The binder covers a patch of the target made mostly of helix, rich in small alanine side chains, with a tyrosine toward one end. Loops border this patch and bring in aromatic residues, an arginine and a glutamate. The target is a putative head decoration protein, a kind of protein that studs the outer shell of some viruses. Its partner here is a minibinder, a small protein that meets the target largely through its strands and the loops between them.

Target sequence: MVQAIYEPDDLAGNSNWDGVKPQQLWAGEYPKHTSSGKAGGASSVVYAKYEVVAYDKATDTYIKYDPAAAEGEAAGVPVGFTCQPTVGGGSIQVYDSGAPNHEALVWPASIDTFAERKAAFAYAGSNIFVARLLG

Starting binder sequence: SDKIYAYALIKDGKIVEAKELYAKSFEEAIKKGKRIFLEAKKKDPKIKSLLVFSYDDNEPGPYYVNGKKVGTSPASFGYLFKN

Backbone model:
């Protein structure tokens, strides 16, 4: 029985309602931490569960991570990932420390390899150390 | 045997390339990464930084900036070289 993708860690309430097998969130033991705040943007802006986000100090909101953002723009610096889905203007909780399985997170389409994803958080100086479950 | 590392090239604060790098040690990976970085800078002088890191190891390891250890990484080694 090889169904243990979400079993060991932070899986209460997570489901595979769309028929897709859930990915295990945690791939390592680095201490986990969350911060609470506000999601940026209009209510039409949707944040998925486990989506990589940036933080905009000027508005005191978590915002979409944009790897194409200009140097110095807050959107270009990933700070963590969402604990639950939300929309702009809503409440948000963000994991800002831990060693998640990179495949369990939601990334911008342009960041689709492990090397890119690990480099993004490492270059940001983040306490998020994405890892692989294999290898 | 070889381990899997990776490098990232940074231009204007953005990762413009990140790929696997096979080496027998982190020290060898850094040397290989530096060669790649220098060649890339010849083609695009705005590439100012290189990050080299472990791909497969989930053990804590040293994190370096410009040759100086500044901390540890719980899931990888890290070496950031800024121009």
């Amino acid at each position: 029985m090889v169904q243990a993708i979400y079993e060991p860690d932070d899986l209460a309430g997570n489901s595979n309602w769309d028929g897709v097998k859930p990915q295990q969130l945690w791939a390592g033991e680095y201490p986990k931490h969350t911060s609470s705040g506000k999601a940026g943007g209009a209510s039409s802006v949707v944040y998925a569960k486990y989506e990589v986000v940036a933080y905009d100090k000027a508005t005191d909101t978590y915002i979409k991570y944009d790897p194409a953002a200009a140097e110095g723009e807050a959107a270009g610096v990933p700070v963590g990932f969402t604990c639950q889905p939300t929309v702009g203007g809503g409440s948000i909780q963000v994991y800002d420390s831990g060693a998640p399985n990179h495949e369990a997170l939601v990334w911008p389409a342009s960041i689709d390899t492990f090397a890119e994803r690990k480099a993004a958080f490492a270059y940001a100086g983040s306490n998020i150390f994405v890892a692989r479950l294999l290898g | 045997s070889d381990k899997i590392y990776a490098y990232a090239l940074i231009k204007d604060g953005k990762i413009v390339e990140a790929k696997e790098l096979y080496a027998k040690s982190f020290e060898e990976a850094i040397k290989k990464g530096k060669r790649i970085f220098l060649e890339a800078k010849k083609k695009d002088p705005k590439i100012k930084s290189l990050l080299v890191f472990s791909y497969d190891d989930n053990e804590p390891g040293p994190y370096y900036v410009n040759g100086k250890k500044v901390g540890t990484s719980p899931a990888s080694f890290g070496y950031l070289f800024k121009n």

In the starting model, the binder's Ile10 and Leu80 lay against the target's Tyr123, while Ile15, Leu51 and Phe53 covered the helical alanines around Ala119. Tyr55 sat against Phe114, Ala115 and Arg132, and Asp56 formed a salt bridge with Arg132. Lys14 reached Ala68 and Ala70 in a target loop.

The structures and the effects on binding described here all come from computer prediction; they are reasonable guesses, and nothing was measured. Each trial is compared with the parent sequence, meaning the best design so far, which at first is the starting binder.

### Trial 1: D12H

The change was D12H, in a binder loop. Asp12 sat close to the target's Glu71, two negative charges facing each other. The change was predicted to be neutral, and the parent sequence stayed as it was. His12 made only faint contact with Glu71. Removing the like charge did not improve the prediction, which suggests that the repulsion had cost little here.

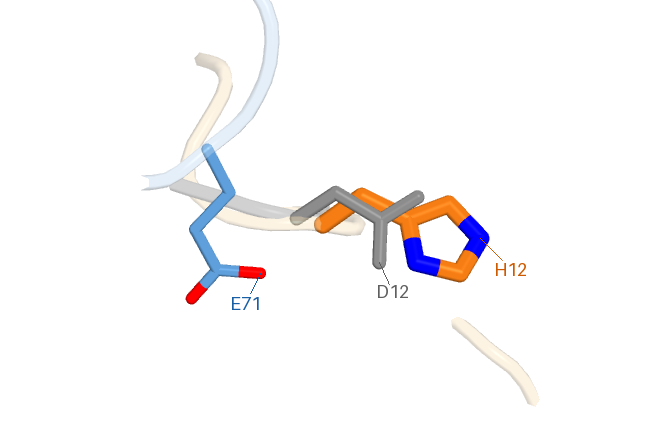
Close-up of D12H near the target's Glu71, with the old side chain in gray, the new one in orange and the target in blue. Here and below, any dashes link polar atoms that lie close in one sampled model; only those that persist from model to model count as bonds in the text.

### Trial 2: G78K

The change was G78K, on the binder's last strand. Gly78 has no side chain, and it made no steady contact with the target. Predicted affinity was much higher with lysine, so G78K was carried into the parent sequence. The Lys78 side chain hydrogen-bonded to the backbone of the target's Ala122 and lay against that residue, while Lys14 lost its hydrogen bond to the backbone of Ala68. A likely reason for the gain is that a long, polar side chain filled a position that had offered the target nothing.

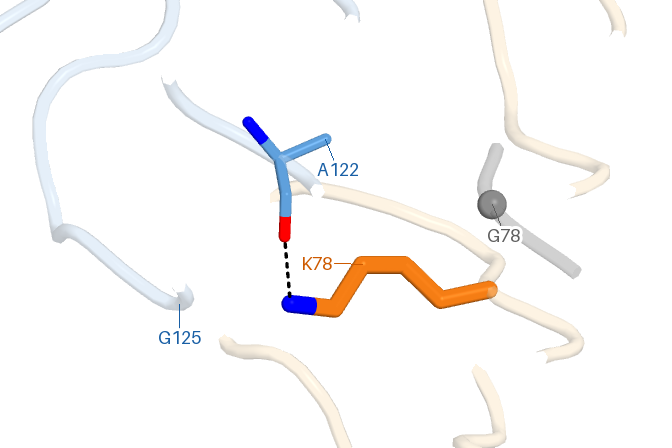
Close-up of G78K beside the target's Ala122 and Gly125.

### Trial 3: D56Y

The change was D56Y, in the loop after the binder's third strand. Asp56 held the target's Arg132 in a salt bridge. The modelled interaction became much weaker, and the change was dropped. Tyr56 only grazed Arg132 and Leu134. The loss probably reflects the missing negative charge, since tyrosine is neutral and cannot form a salt bridge with arginine.

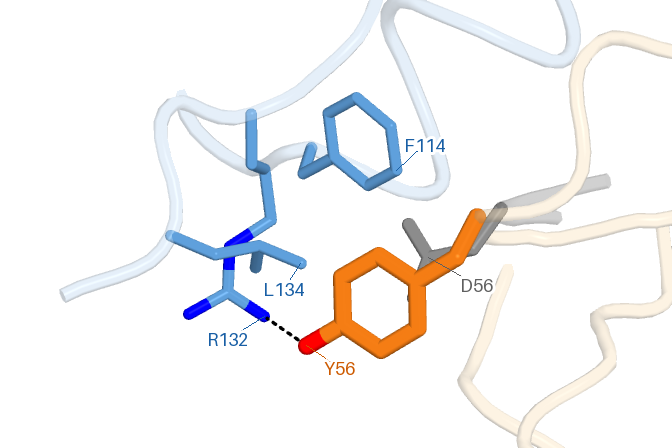
Close-up of D56Y near the target's Phe114, Arg132 and Leu134.

### Trial 4: K78A

The change was K78A, at the position altered in trial 2. Lys78 hydrogen-bonded through its side chain to the backbone of Ala122 and rested against it. Alanine was predicted to be harmful, though not drastically so, and the parent sequence kept its lysine. Ala78 had no steady contact with the target. Its short, nonpolar side chain cannot form the hydrogen bond, which is the simplest explanation for the drop.

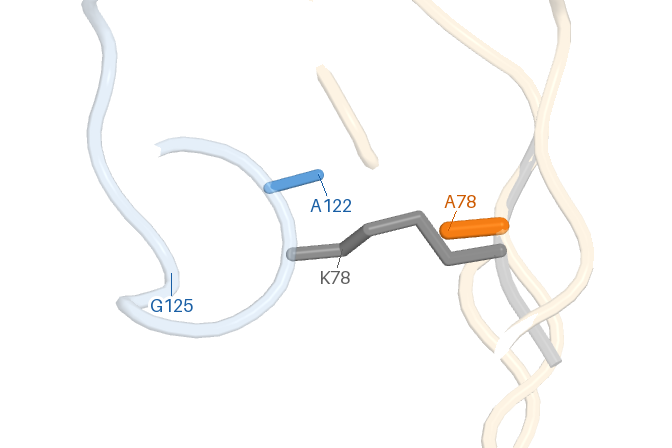
Close-up of K78A beside the target's Ala122 and Gly125.

### Trial 5: D2E + F53I + F77N

Three changes were made together: D2E and F77N, both in binder loops, and F53I, on the third strand. Asp2 and Phe77 had no steady contact with the target, while Phe53 lay over Lys118 and Ala119. Together the changes were predicted to be beneficial, and all three joined the parent sequence. Ile53 kept both of those contacts and added Ala122, and Leu51 gained a contact with Ala119. Glu2 and Asn77 still made no steady contact. A compact, greasy isoleucine may suit the small alanines better than a bulky ring, but the trial cannot say which change produced the gain.

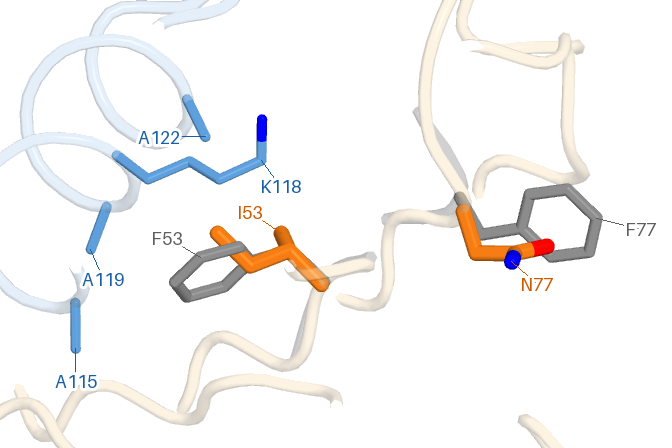
Close-up of F53I and F77N, with the target's Ala115, Lys118, Ala119 and Ala122.

### Trial 6: K14L + A18P + Y55F

This trial combined K14L and A18P, both on the second strand, with Y55F in a loop. Lys14 lay against Ala68, Ala18 against Ala115 and Glu116, and Tyr55 against Phe114, Ala115 and Arg132. Predicted affinity was much lower, and none of the changes was kept. The model no longer placed the binder with confidence, so no new contacts can be read. Proline within a strand often disturbs its backbone hydrogen bonding, which may have contributed, but the three effects cannot be separated.

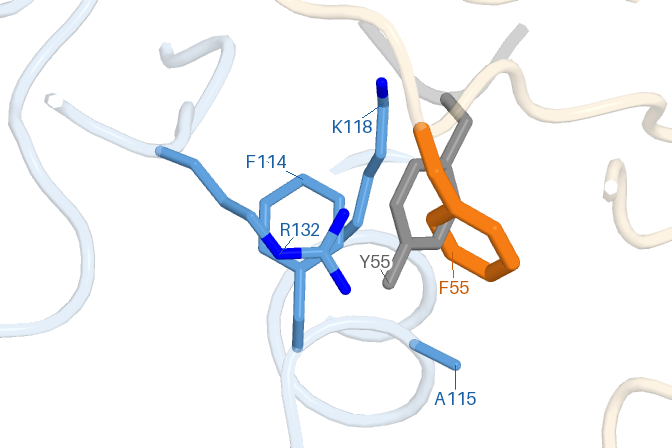
Close-up of Y55F, with the target's Phe114, Ala115, Lys118 and Arg132.

### Trial 7: E20R + L51Y + K78V

The three changes here were E20R, L51Y and K78V, each on a different strand. Glu20 had only a slight contact with Ala115. Leu51 was in fuller contact with Ala119, Ala122 and Tyr123, and Lys78 held its hydrogen bond to the backbone of Ala122. The combination was predicted to be strongly deleterious, and the parent sequence was unchanged. No reliable arrangement of the two proteins emerged to show what replaced the old contacts. Valine's side chain cannot form the hydrogen bond that lysine made, and tyrosine is much bulkier than leucine; either could have mattered.

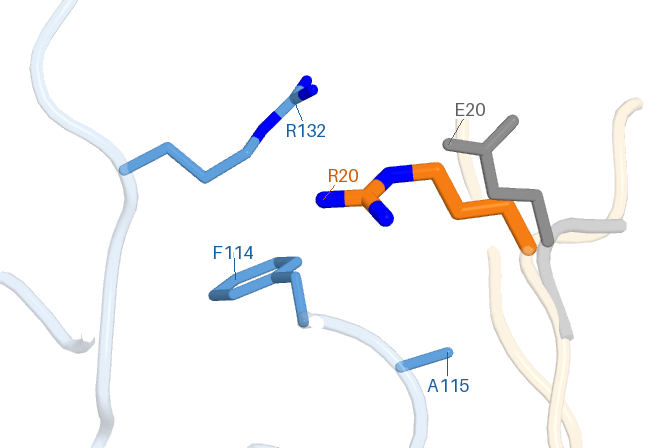
Close-up of E20R, laid onto the earlier design's pose, near the target's Phe114, Ala115 and Arg132.

### Trial 8: L51D

The change was L51D, on the third strand. Leu51 rested against Ala119, Ala122 and Tyr123. The modelled interaction weakened severely, and leucine was retained. The prediction gave no dependable pose for Asp51. As a single change, this one points to the position itself: a charged side chain was probably a poor replacement for a greasy one on this largely nonpolar patch.

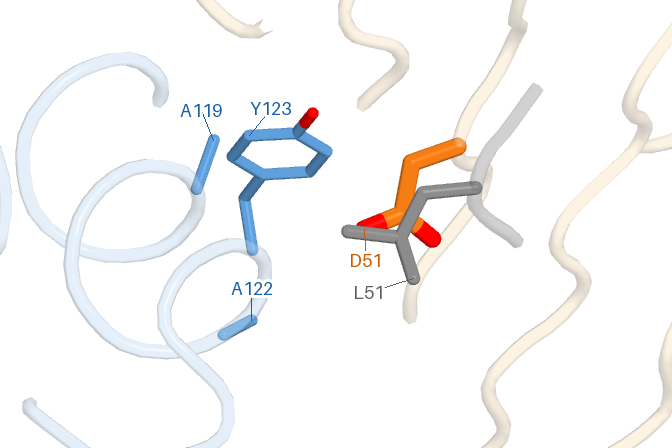
Close-up of L51D, with the target's Ala119, Ala122 and Tyr123.

### Trial 9: L51I

The change was L51I, a swap between two greasy side chains of equal size but different shape. Leu51 touched Ala119, Ala122 and Tyr123. Predicted affinity again fell by a large margin, and the parent sequence stood. Ile51 still met Ala122 and Tyr123 but no longer Ala119, while the binder's Ala6 gained contact with Ala115. The different branching of isoleucine may fit less well here, although one lost contact does not fully account for so large a drop.

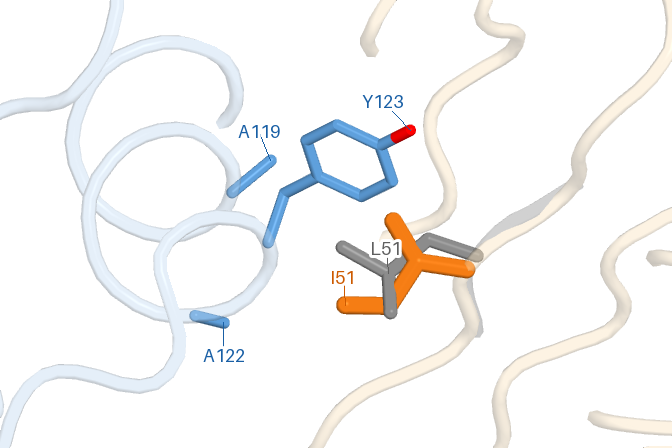
Close-up of L51I, with the target's Ala119, Ala122 and Tyr123.

### Trial 10: I10D + I15E + L80T

Three greasy residues on three strands were replaced together: I10D, I15E and L80T. Ile10 and Leu80 both lay against Tyr123, and Ile15 covered Ala119 and Ala120. The set was predicted to be very harmful and was not carried forward. The two chains could not be docked with any certainty in the model. Putting two negative charges and a polar threonine where the binder had been greasy likely removed much of its nonpolar contact, though the share of each change is unknown.

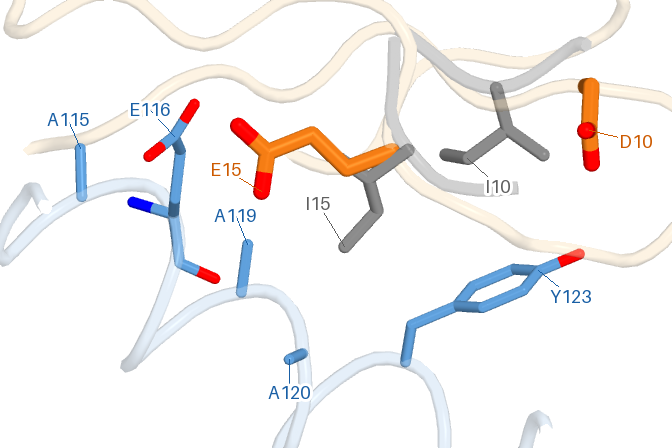
Close-up of I15E and I10D, laid onto the earlier design's pose, with the target's Ala115, Glu116, Ala119, Ala120 and Tyr123.

### Trial 11: Y55W + K78H

Two changes were paired: Y55W in the loop and K78H on the last strand. Tyr55 touched Phe114, Ala115 and Arg132, and Lys78 hydrogen-bonded to the backbone of Ala122. The pair was predicted to be harmless but no improvement, so the parent sequence was kept. Trp55 met the same three target residues, and His78 stayed against Ala122 without the hydrogen bond. Tryptophan, also a large aromatic, apparently does a similar job at position 55, unless a gain at one site hid a loss at the other.

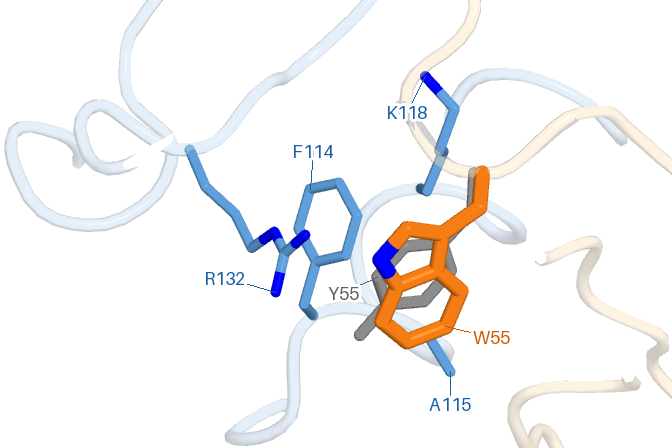
Close-up of Y55W, with the target's Phe114, Ala115, Lys118 and Arg132.

### Trial 12: A18P + I53M

A18P, on the second strand, was tried with I53M, on the third. Ala18 lay against Ala115 and Glu116, and Ile53 against Lys118, Ala119 and Ala122. Predicted affinity was far lower, and both changes were set aside. Pro18 kept its two contacts, while Met53 kept Lys118 and Ala119 but lost Ala122. That one lost contact seems too small to explain the result. Strain from proline in a strand is a possible cause, but the pairing leaves it unproven.

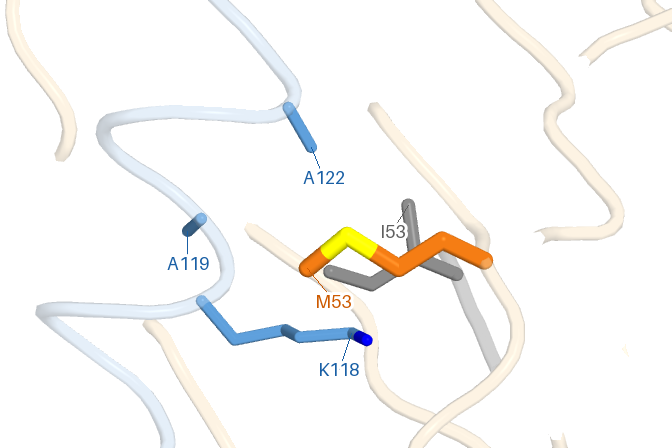
Close-up of I53M, with the target's Lys118, Ala119 and Ala122.

### Trial 13: D56Y

D56Y was tested again, now on a parent sequence that had changed since trial 3. Asp56 still formed its salt bridge with Arg132. The change was once more predicted to be deleterious, though by less than before, and aspartate stayed. Tyr56 lay against Gly135, and the neighboring Tyr55 gained a hydrogen bond to Arg132. These new contacts evidently did not make up for the lost charge pairing.

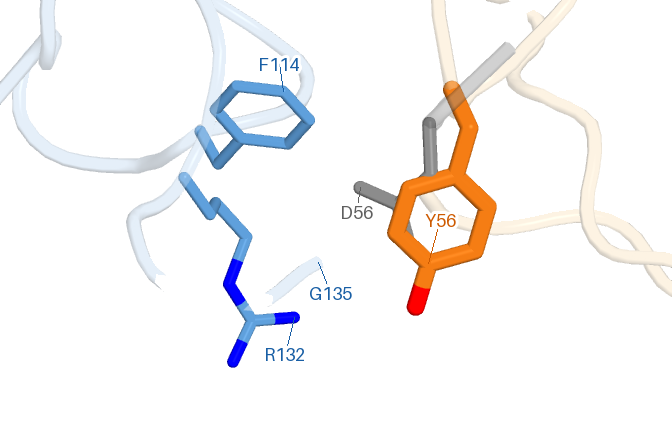
Close-up of D56Y, with the target's Phe114, Arg132 and Gly135.

### Trial 14: S49E + N58I

Two changes were made together: S49E, on the third strand, and N58I, in a loop. Ser49 had no steady contact with the target, and Asn58 just brushed Gly28. The modelled interaction became stronger, and both changes entered the parent sequence. Glu49 hydrogen-bonded to Tyr123 and lay against it. Ile58 made light contact with Tyr30, Ala99, Lys118, Phe129, Val130 and Ala131, and the backbone of Tyr55 gained a hydrogen bond to Lys118. Both sites gained contacts, so the improvement may come from either or both.

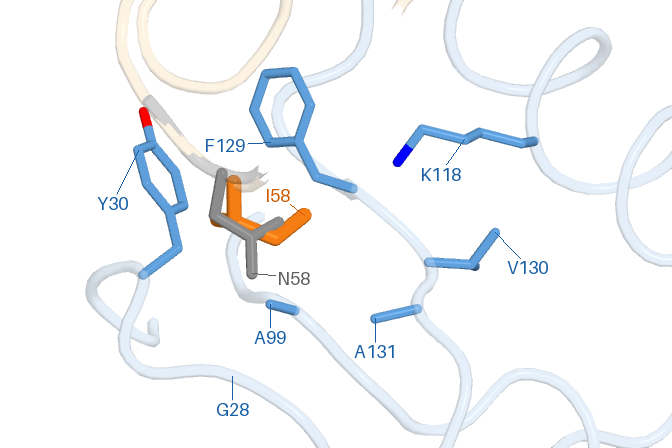
Close-up of N58I, with the target's Gly28, Tyr30, Ala99, Lys118, Phe129, Val130 and Ala131.

### Trial 15: A6V + E49Y

A6V, on the first strand, was joined with E49Y, on the third. Ala6 barely met Ala115, while Glu49 both hydrogen-bonded to Tyr123 and lay against it. The pair was predicted to be strongly harmful, and the parent sequence did not change. Val6 made firmer contact with Ala115, Tyr49 kept only the contact with Tyr123, and Ile58 gained one with Ala99. Elsewhere, Ile53 lost Ala119, Tyr55 lost Ala115 and Leu80 lost Tyr123. Added bulk may have shifted the binder slightly, but the source of that shift cannot be assigned to one change.

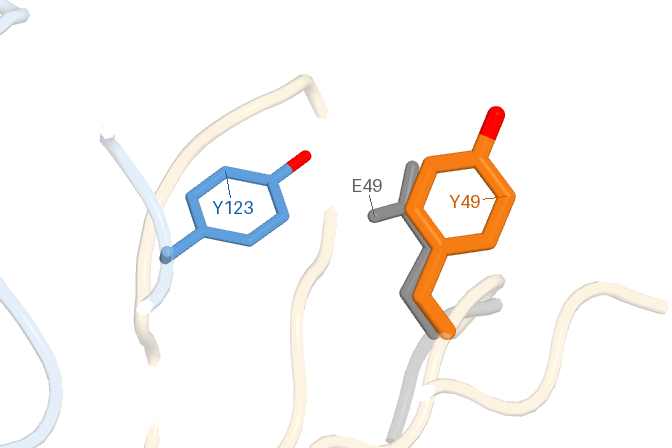
Close-up of E49Y beside the target's Tyr123.

### Trial 16: A18S + K78R

The changes were A18S, on the second strand, and K78R, on the last. Ala18 lay against Ala115 and Glu116, and Lys78 hydrogen-bonded to the backbone of Ala122. Predicted affinity was lower, and neither change was adopted. Yet Ser18 kept both contacts and added a side-chain hydrogen bond to the backbone of Ala115, and Arg78 preserved the bond to Ala122. The contacts therefore do not explain the decline.

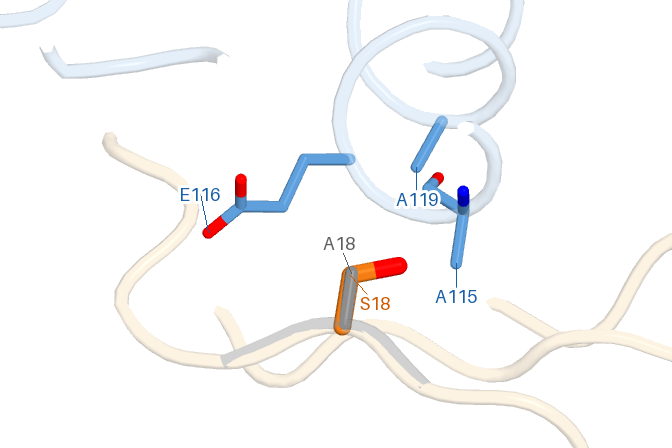
Close-up of A18S, with the target's Ala115, Glu116 and Ala119.

### The best design

The parent sequence after trial 14 remained the best overall. It differs from the starting binder by D2E, S49E, F53I, N58I, F77N and G78K, and its predicted affinity was far higher.

Final binder sequence: SEKIYAYALIKDGKIVEAKELYAKSFEEAIKKGKRIFLEAKKKDPKIKELLVISYDDIEPGPYYVNGKKVGTSPASNKYLFKN

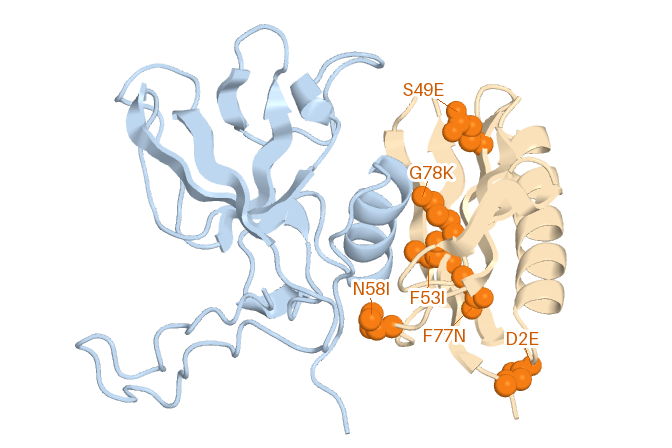
The whole final complex, with the target in pale blue, the binder in pale orange and the side chains that differ from the start shown as orange spheres.

### What this target favors in a binder

The predictions favor a greasy center against the helical alanines and Tyr123. Leucine at position 51 has the clearest support: aspartate and isoleucine, each tried alone, were both much worse. Isoleucine at 53 looks suitable, and Ile10, Ile15 and Leu80 seem best left nonpolar, but these positions were only tested in combinations.

At the edges, specific polar contacts appear to matter. Asp56 should keep its negative charge for Arg132, since tyrosine was worse both times. Position 78 favors a long side chain able to hydrogen-bond to the backbone of Ala122; lysine beat both glycine and alanine in single changes, while histidine and arginine remain unsettled. Glutamate at 49 offers a hydrogen bond to Tyr123, though its own contribution was never isolated.

Position 55 calls for a large aromatic: tyrosine worked well in the model, and tryptophan may serve. Ala18 is best left alone, as both combinations containing proline were far worse and the one with serine was worse. The main things to avoid are charge in the greasy center, loss of the partner for Arg132, and the assumption that more contacts always mean stronger predicted binding.